User: Which surface does this 63-residue minibinder cover on its target, a Myb/SANT-like domain-containing protein from Asteraceae?

Target: MANRRGWTTDKKDLLITILQDIVINRGRGDNGSFSSGTYEAVVSKMRDKIPGISLMSKHVQNKIKRPKDKYSTAYNMLNTSGFGWNDANQCVTIVTPKILEEYLKKHPNKNYTANKLFPAYEQLKLVLRKDQAMGNMVDQL

Starting binder: SDENLSKEELIEKIEKLIIKYNSSVKKWRESDSDDEDEDDEILAKIIALLLQIGYYIQLFINQ

This is the structural model for those sequences.
Amino acid sequence: MANRRGWTTDKKDLLITILQDIVINRGRGDNGSFSSGTYEAVVSKMRDKIPGISLMSKHVQNKIKRPKDKYSTAYNMLNTSGFGWNDANQCVTIVTPKILEEYLKKHPNKNYTANKLFPAYEQLKLVLRKDQAMGNMVDQL
Amino acid sequence: SDENLSKEELIEKIEKLIIKYNSSVKKWRESDSDDEDEDDEILAKIIALLLQIGYYIQLFINQ
Repeated sequence: MANRRGWTTDKKDLLITILQDIVINRGRGDNGSFSSGTYEAVVSKMRDKIPGISLMSKHVQNKIKRPKDKYSTAYNMLNTSGFGWNDANQCVTIVTPKILEEYLKKHPNKNYTANKLFPAYEQLKLVLRKDQAMGNMVDQL
Repeated sequence: SDENLSKEELIEKIEKLIIKYNSSVKKWRESDSDDEDEDDEILAKIIALLLQIGYYIQLFINQ
């Protein structure tokens, strides 16, 4: 794998500080959630604090967007016949592999698939508050 | 309903969430970022905890 300047301790600490500020301190005045511009704002703030930071905006966006995309994919699977949640394995399960094949034909993705561990799913579901009825709020995460 | 929680109940919920948040941040700082699956799981927990804390803080402020 090519070395593409991984997430050093300084970058990781800064990311958490910025996320905390956006969600706790500024989110109320600005809608209280991640907007489509939030990812660009995170990258901009990181560049301001760490001179010479080489993170691409896309890499930051993918890092913080991935939990939402994983959740949305698992949620959609669970609302499809033939899928269920397994509490012991903390994952989405399927009745037959053919059901998964048919699902992936209609919903190709690299975000999540059946039998993959997802311990944060229930906690993400709580914070998204019936996000299935409010799809735009899920996009704002 | 969360909107009927007392100020003391809201503080208790926030305190429990902050403990979990601090633990997750410690794991985040100590984890090896080359393991993307581990990093993604820790970050997912941190984001969910921040959103929960923000929600309960807002309920507290709006009382």

Model: A mostly helical face, where the target's hydrophobic I16, L19, V23, I24, L124 and V127 are bordered by its basic K12, K63, R66 and K70. All structures and binding effects here are computed, so experiments might show otherwise.

User: The first candidate is W28F+A48P. Binder W28 lies against target K12 and I16, and A48 against target Q123 and L124. What happens?

Model: It is predicted to impair binding. F28 reaches target K63 but loses a hydrogen bond to K12's backbone. P48 adds target V127, though proline probably strains the binder's second helix.

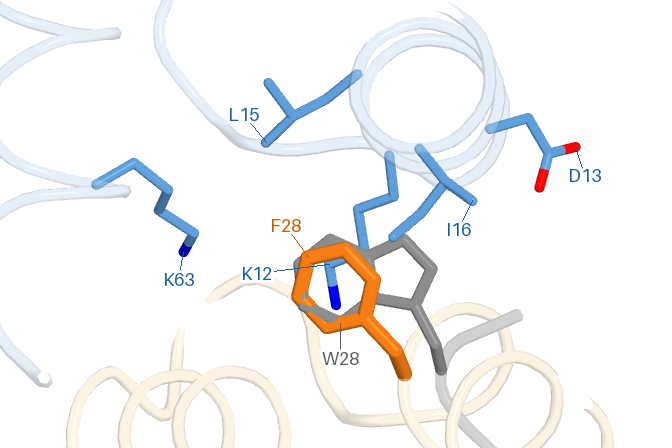
W28F near target K12, I16 and K63, with the old side chain gray, the new orange and target residues blue. Throughout, dashed lines are the polar contacts of just the one model drawn; only those that persist from model to model count as bonds in the text.

User: And R29H+S31E? Binder R29 forms a salt bridge with target D13, and S31 hydrogen-bonds to target K12.

Model: The modelled interaction gets much weaker. Histidine, usually uncharged, replaces the bridge with a hydrogen bond, and E31 hardly meets K12. Both losses plausibly loosen this edge.

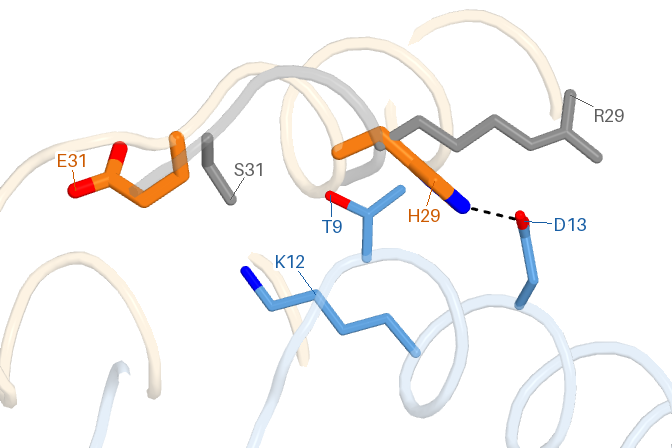
R29H+S31E beside target T9, K12 and D13.

User: What about D39E+Y55R? Binder D39 pairs with target K12, while Y55 has no stable contact.

Model: This is predicted to improve binding and becomes the current lead. The longer E39 bridges target K12 and K63, and R55 hydrogen-bonds to the backbone of target L126 and V127. Either could explain the gain.

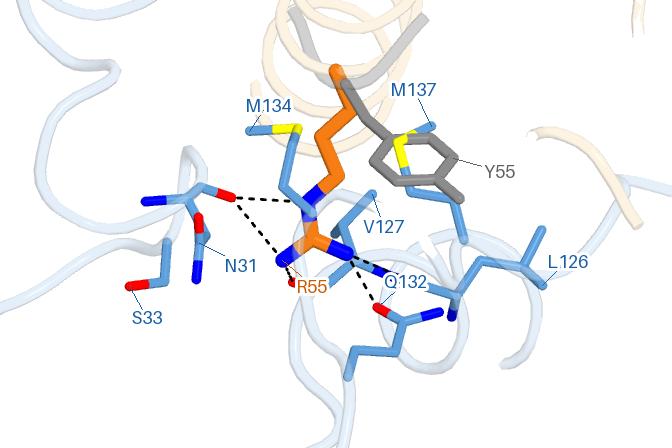
Y55R near target L126 and V127.

User: Next is L17M+I57E+L59Q. Of these binder residues, only I57 touches the target, at I24.

Model: Predicted binding is essentially unchanged, so the lead stays. E57 largely lets go of I24, suggesting that contact is dispensable, and the others make no lasting contact.

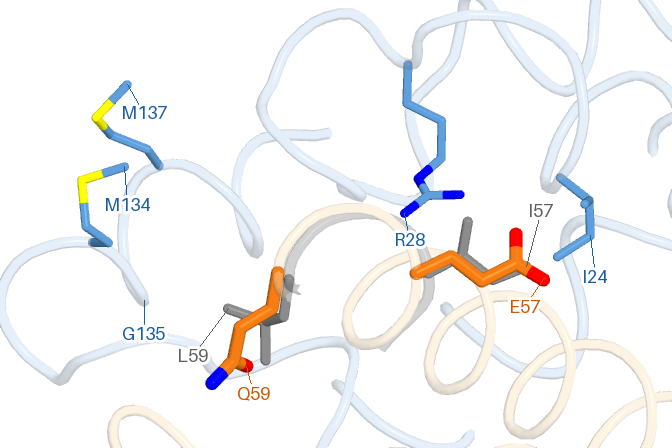
I57E+L59Q with target I24 and R28.

User: How does E3D+E41D+Q58G fare? Binder E3 is free, E41 pairs with target K70 and touches F118 and P119, and Q58 meets target R28.

Model: The modelled interaction weakens. D3 gains a salt bridge to target K130, but the shorter D41 loses F118 and G58 scarcely reaches R28. The lost packing may outweigh the new bridge.

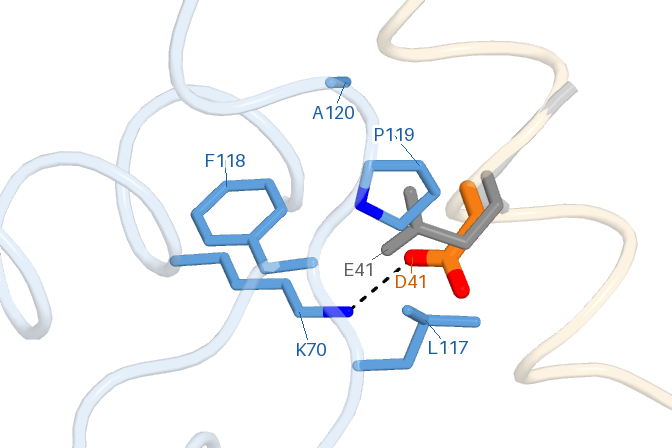
E41D near target K70, F118 and P119.

User: And L5M+W28F+Q52E? Binder L5 is free, W28 contacts target K12, L15 and I16, and Q52 touches target V127.

Model: Predicted binding is sharply impaired. F28 trades L15 and a hydrogen bond for target K63, M5 stays free, and E52 keeps V127. Binder D40 also loses its bridge to K63, but no single cause stands out.

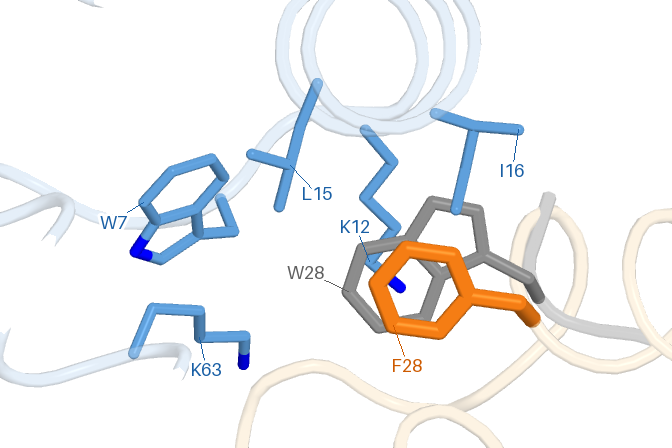
W28F among target K12, L15, I16 and K63.

User: Consider E41W+I47A+L50F. Binder E41 pairs with target K70, I47 touches target F34, and L50 nestles among target L19, Q20, V23 and I24.

Model: The modelled interaction becomes far weaker, and the binder shifts. W41 cannot form the salt bridge, A47 makes little contact, and F50 misses L19. Both charge pairing and hydrophobic fit probably suffer.

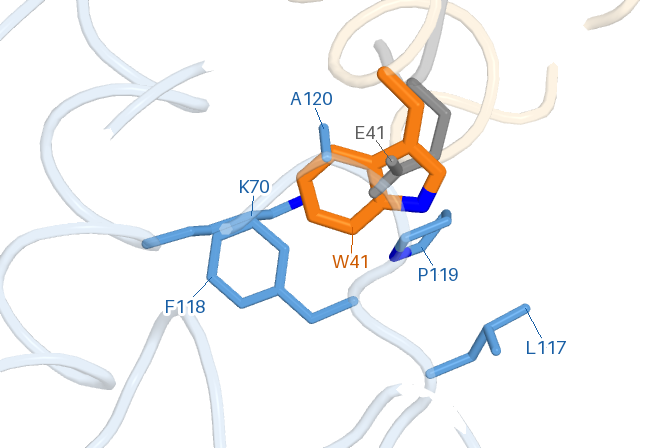
W41 replacing E41 beside target K70, F118 and P119.

User: What of W28F+S33E+R55Y? Binder W28, S33 and R55 hydrogen-bond to the target backbone at K12, W7 and L126/V127, respectively.

Model: It is predicted to impair binding greatly. F28 keeps only its main-chain bond to K12, E33 merely grazes W7, and Y55 rests against target K130 and M134. Losing these anchors together is a likely cause.

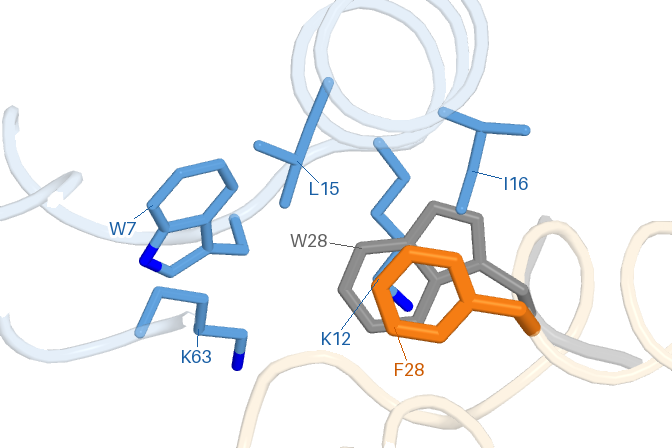
W28F with target W7, K12 and I16.

User: And W28F+K45L? Binder W28 contacts target K12, L15 and I16, while K45 only brushes target A120 and Q123.

Model: The modelled interaction gets weaker. L45 settles against Q123, but F28 loses L15 and a hydrogen bond, and the binder moves. The loss of binder S33's bond to target W7 may contribute.

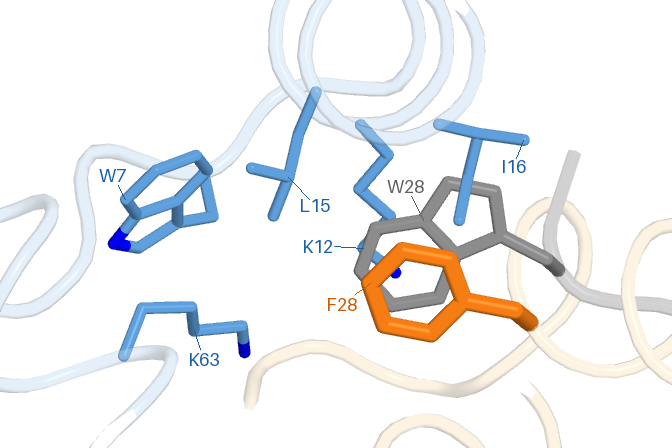
W28F beside target K12, L15 and I16.

User: Then R29K+L49N+R55V? Binder R29 pairs with target D13, L49 skims target Q123, and R55 bonds to the backbone of target L126 and V127.

Model: This combination is predicted to impair binding. N49 hydrogen-bonds to Q123, but K29 loses the salt bridge and V55 loses contact. Arginine's reach and hydrogen-bond donors may matter at both sites.

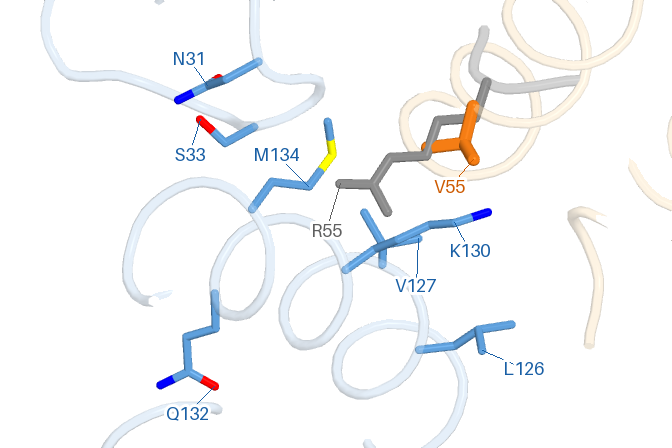
R55V near target L126 and V127.

User: How about A44S+L50G? Binder A44 touches target P67, and L50 covers target L19, Q20, V23 and I24.

Model: The modelled interaction weakens substantially. Both replacements make only glancing contact. Glycine probably leaves the hydrophobic patch uncovered and makes the helix less stable.

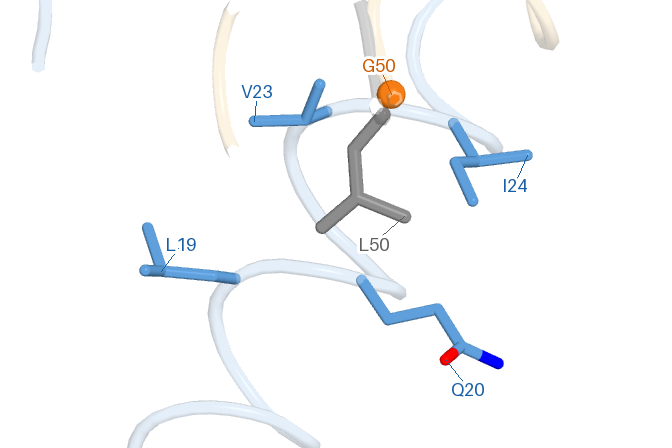
L50G facing target L19, Q20, V23 and I24.

User: And D40P+E41D+L49F? Binder D40 pairs with target K63 and R66, E41 with target K70, and L49 skims target Q123.

Model: Binding is predicted to be heavily impaired. F49 leans on Q123, but P40 forfeits its salt bridges and D41 loses contact with target F118 and P119. Removing an acid from this basic rim is probably costly.

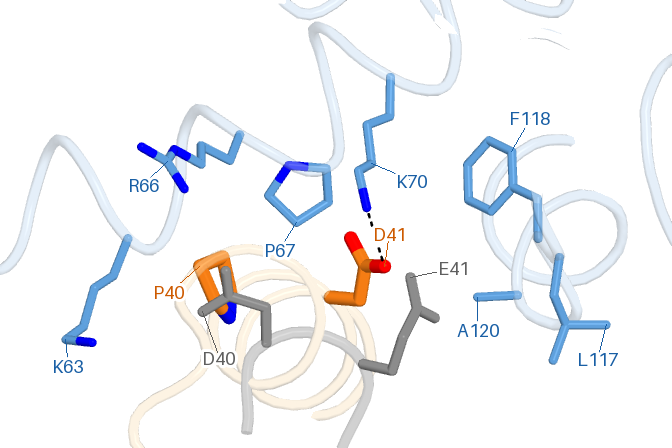
D40P+E41D near target K63, R66 and K70.

User: What does W28F+A44F+L51Q do? Binder W28 contacts target K12, L15 and I16; A44 touches target P67; and L51 meets target S33, F34 and V127.

Model: The modelled interaction gets stronger, making this the current lead. In a shifted pose, F44 reaches target P67, K68, L124, L128 and L141, while Q51 hydrogen-bonds to target G32's backbone. F28 again loses a hydrogen bond, so the other mutations seem likelier sources of the gain, perhaps through F44 filling space that alanine leaves open.

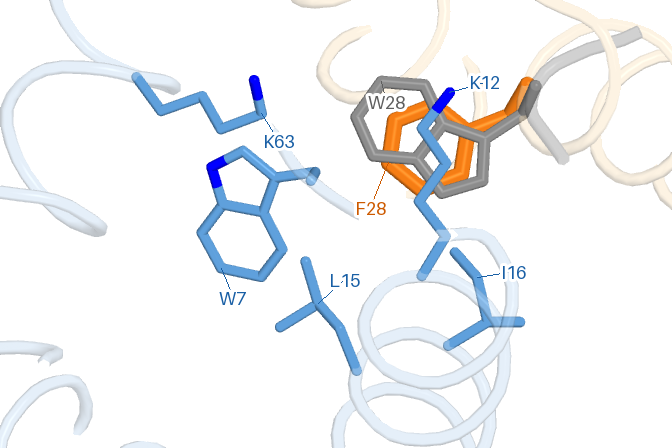
W28F next to target K12, I16 and K63.

User: Next, R29H+S31R+D37E. Binder R29 pairs with target D13, S31 hydrogen-bonds to target K12, and D37 pairs with target R66.

Model: It is predicted to impair binding severely. H29 loses the salt bridge, R31 hardly contacts K12, and E37 switches to target K70. The pattern resembles R29H+S31E, suggesting this edge prefers its original arginine and serine.

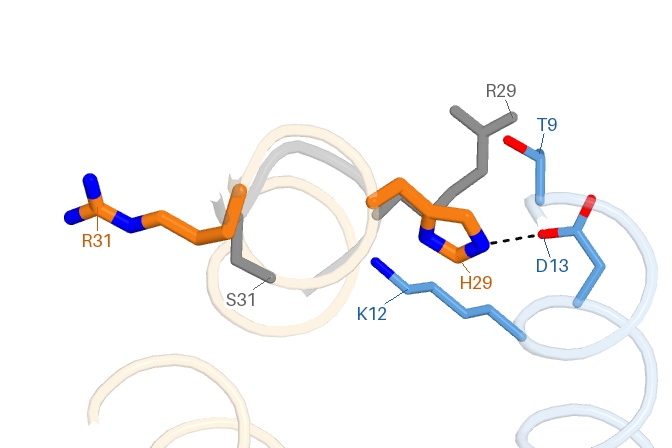
R29H+S31R around target K12 and D13.

User: And K45L+A48V+G54A? Binder K45 hydrogen-bonds to target Q123 and touches L124 and V127. A48 only grazes target V127, L128 and M137, and G54 target I24.

Model: This is predicted to improve binding and becomes the current lead. V48 fits against target L124, V127 and L128, and L45 against Q123 and L124. Fuller hydrophobic packing likely helps, while A54, still making little contact, may steady the helix.

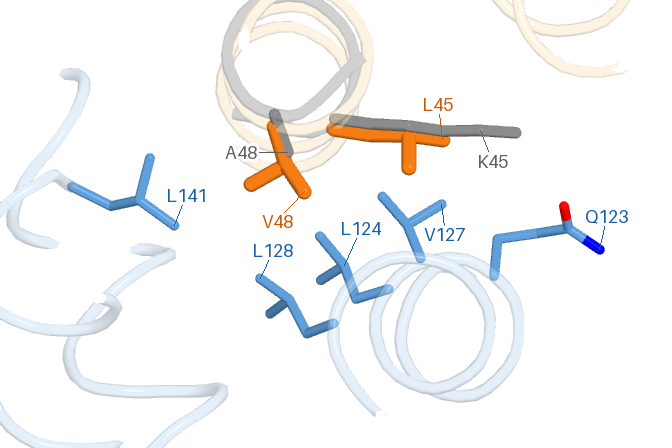
A48V+K45L against target Q123, L124, V127 and L128.

User: What about E39R+Q52F? Binder E39 bridges target K12 and K63, and Q52 touches target V127.

Model: The modelled interaction is far weaker, with no reliable placement of the binder, so new contacts are unknown. Repulsion between R39 and those lysines is a plausible cause.

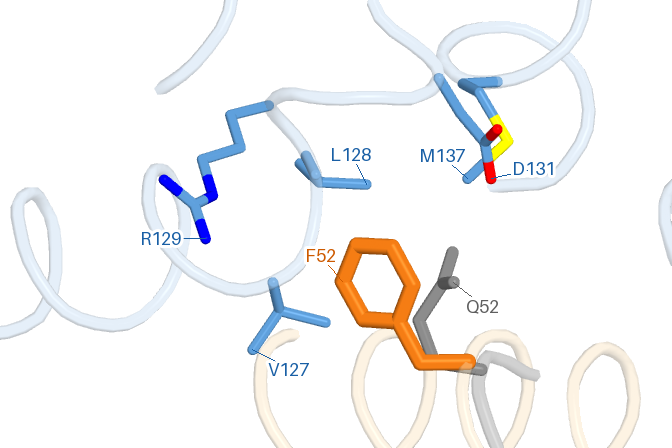
Q52F, laid onto the earlier design's pose, near target V127 and L128.

User: And S24A+D35E+Q52E? Binder S24 and D35 have no stable contacts, and Q52 touches target V127.

Model: Predicted binding stays about level, and the lead is kept. A24 and E35 remain free, while E52 drifts from V127, suggesting that contact contributes little.

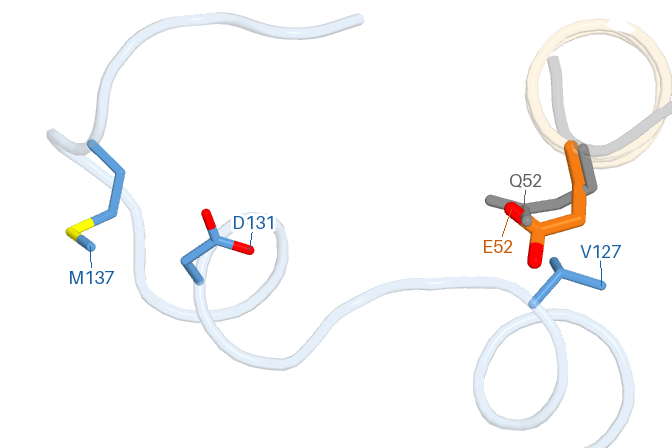
Q52E near target V127 and D131.

User: Which design is best overall?

Model: The one carrying D39E+Y55R, W28F+A44F+L51Q and K45L+A48V+G54A. It is predicted to bind far more strongly than the start, with a confidently modelled interface.

Final binder: SDENLSKEELIEKIEKLIIKYNSSVKKFRESDSDDEDEEDEILFLIIVLLQQIARYIQLFINQ

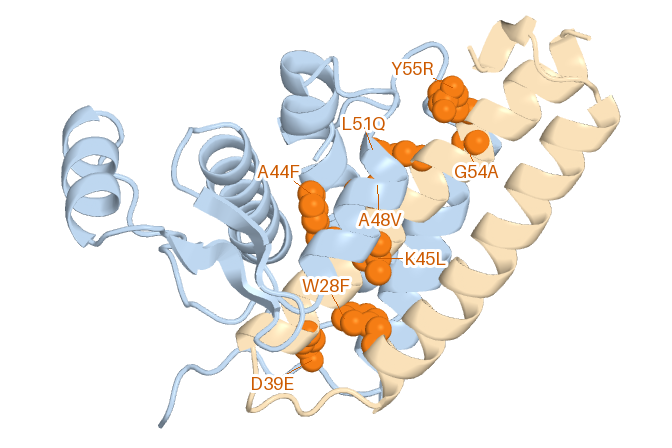
The final complex, with the target pale blue, the binder pale orange and side chains that differ from the start as orange spheres.

User: So what does this target want from a binder?

Model: The predictions favor a hydrophobic second helix with charged edges, though the mutations come in groups, leaving individual credit uncertain. Binder I47 and L50 cover the patch around target L19, while bulky F44 and aliphatic L45 and V48 cover the one around target L124. Acids at binder positions 39 to 41 complement target K12, K63, R66 and K70, with glutamate favored at 39 and 41.

Elsewhere, the predictions favor an aromatic at binder position 28 against target I16, arginine at 29 for target D13, and a small hydrogen-bonding serine at 31 for target K12. Binder Q51 reaches target G32's backbone, and R55 ends up paired with target D131. The changes to avoid are shrinking binder residues 47 or 50, putting proline in the second helix, removing either arginine, and placing positive charge against the target's lysines.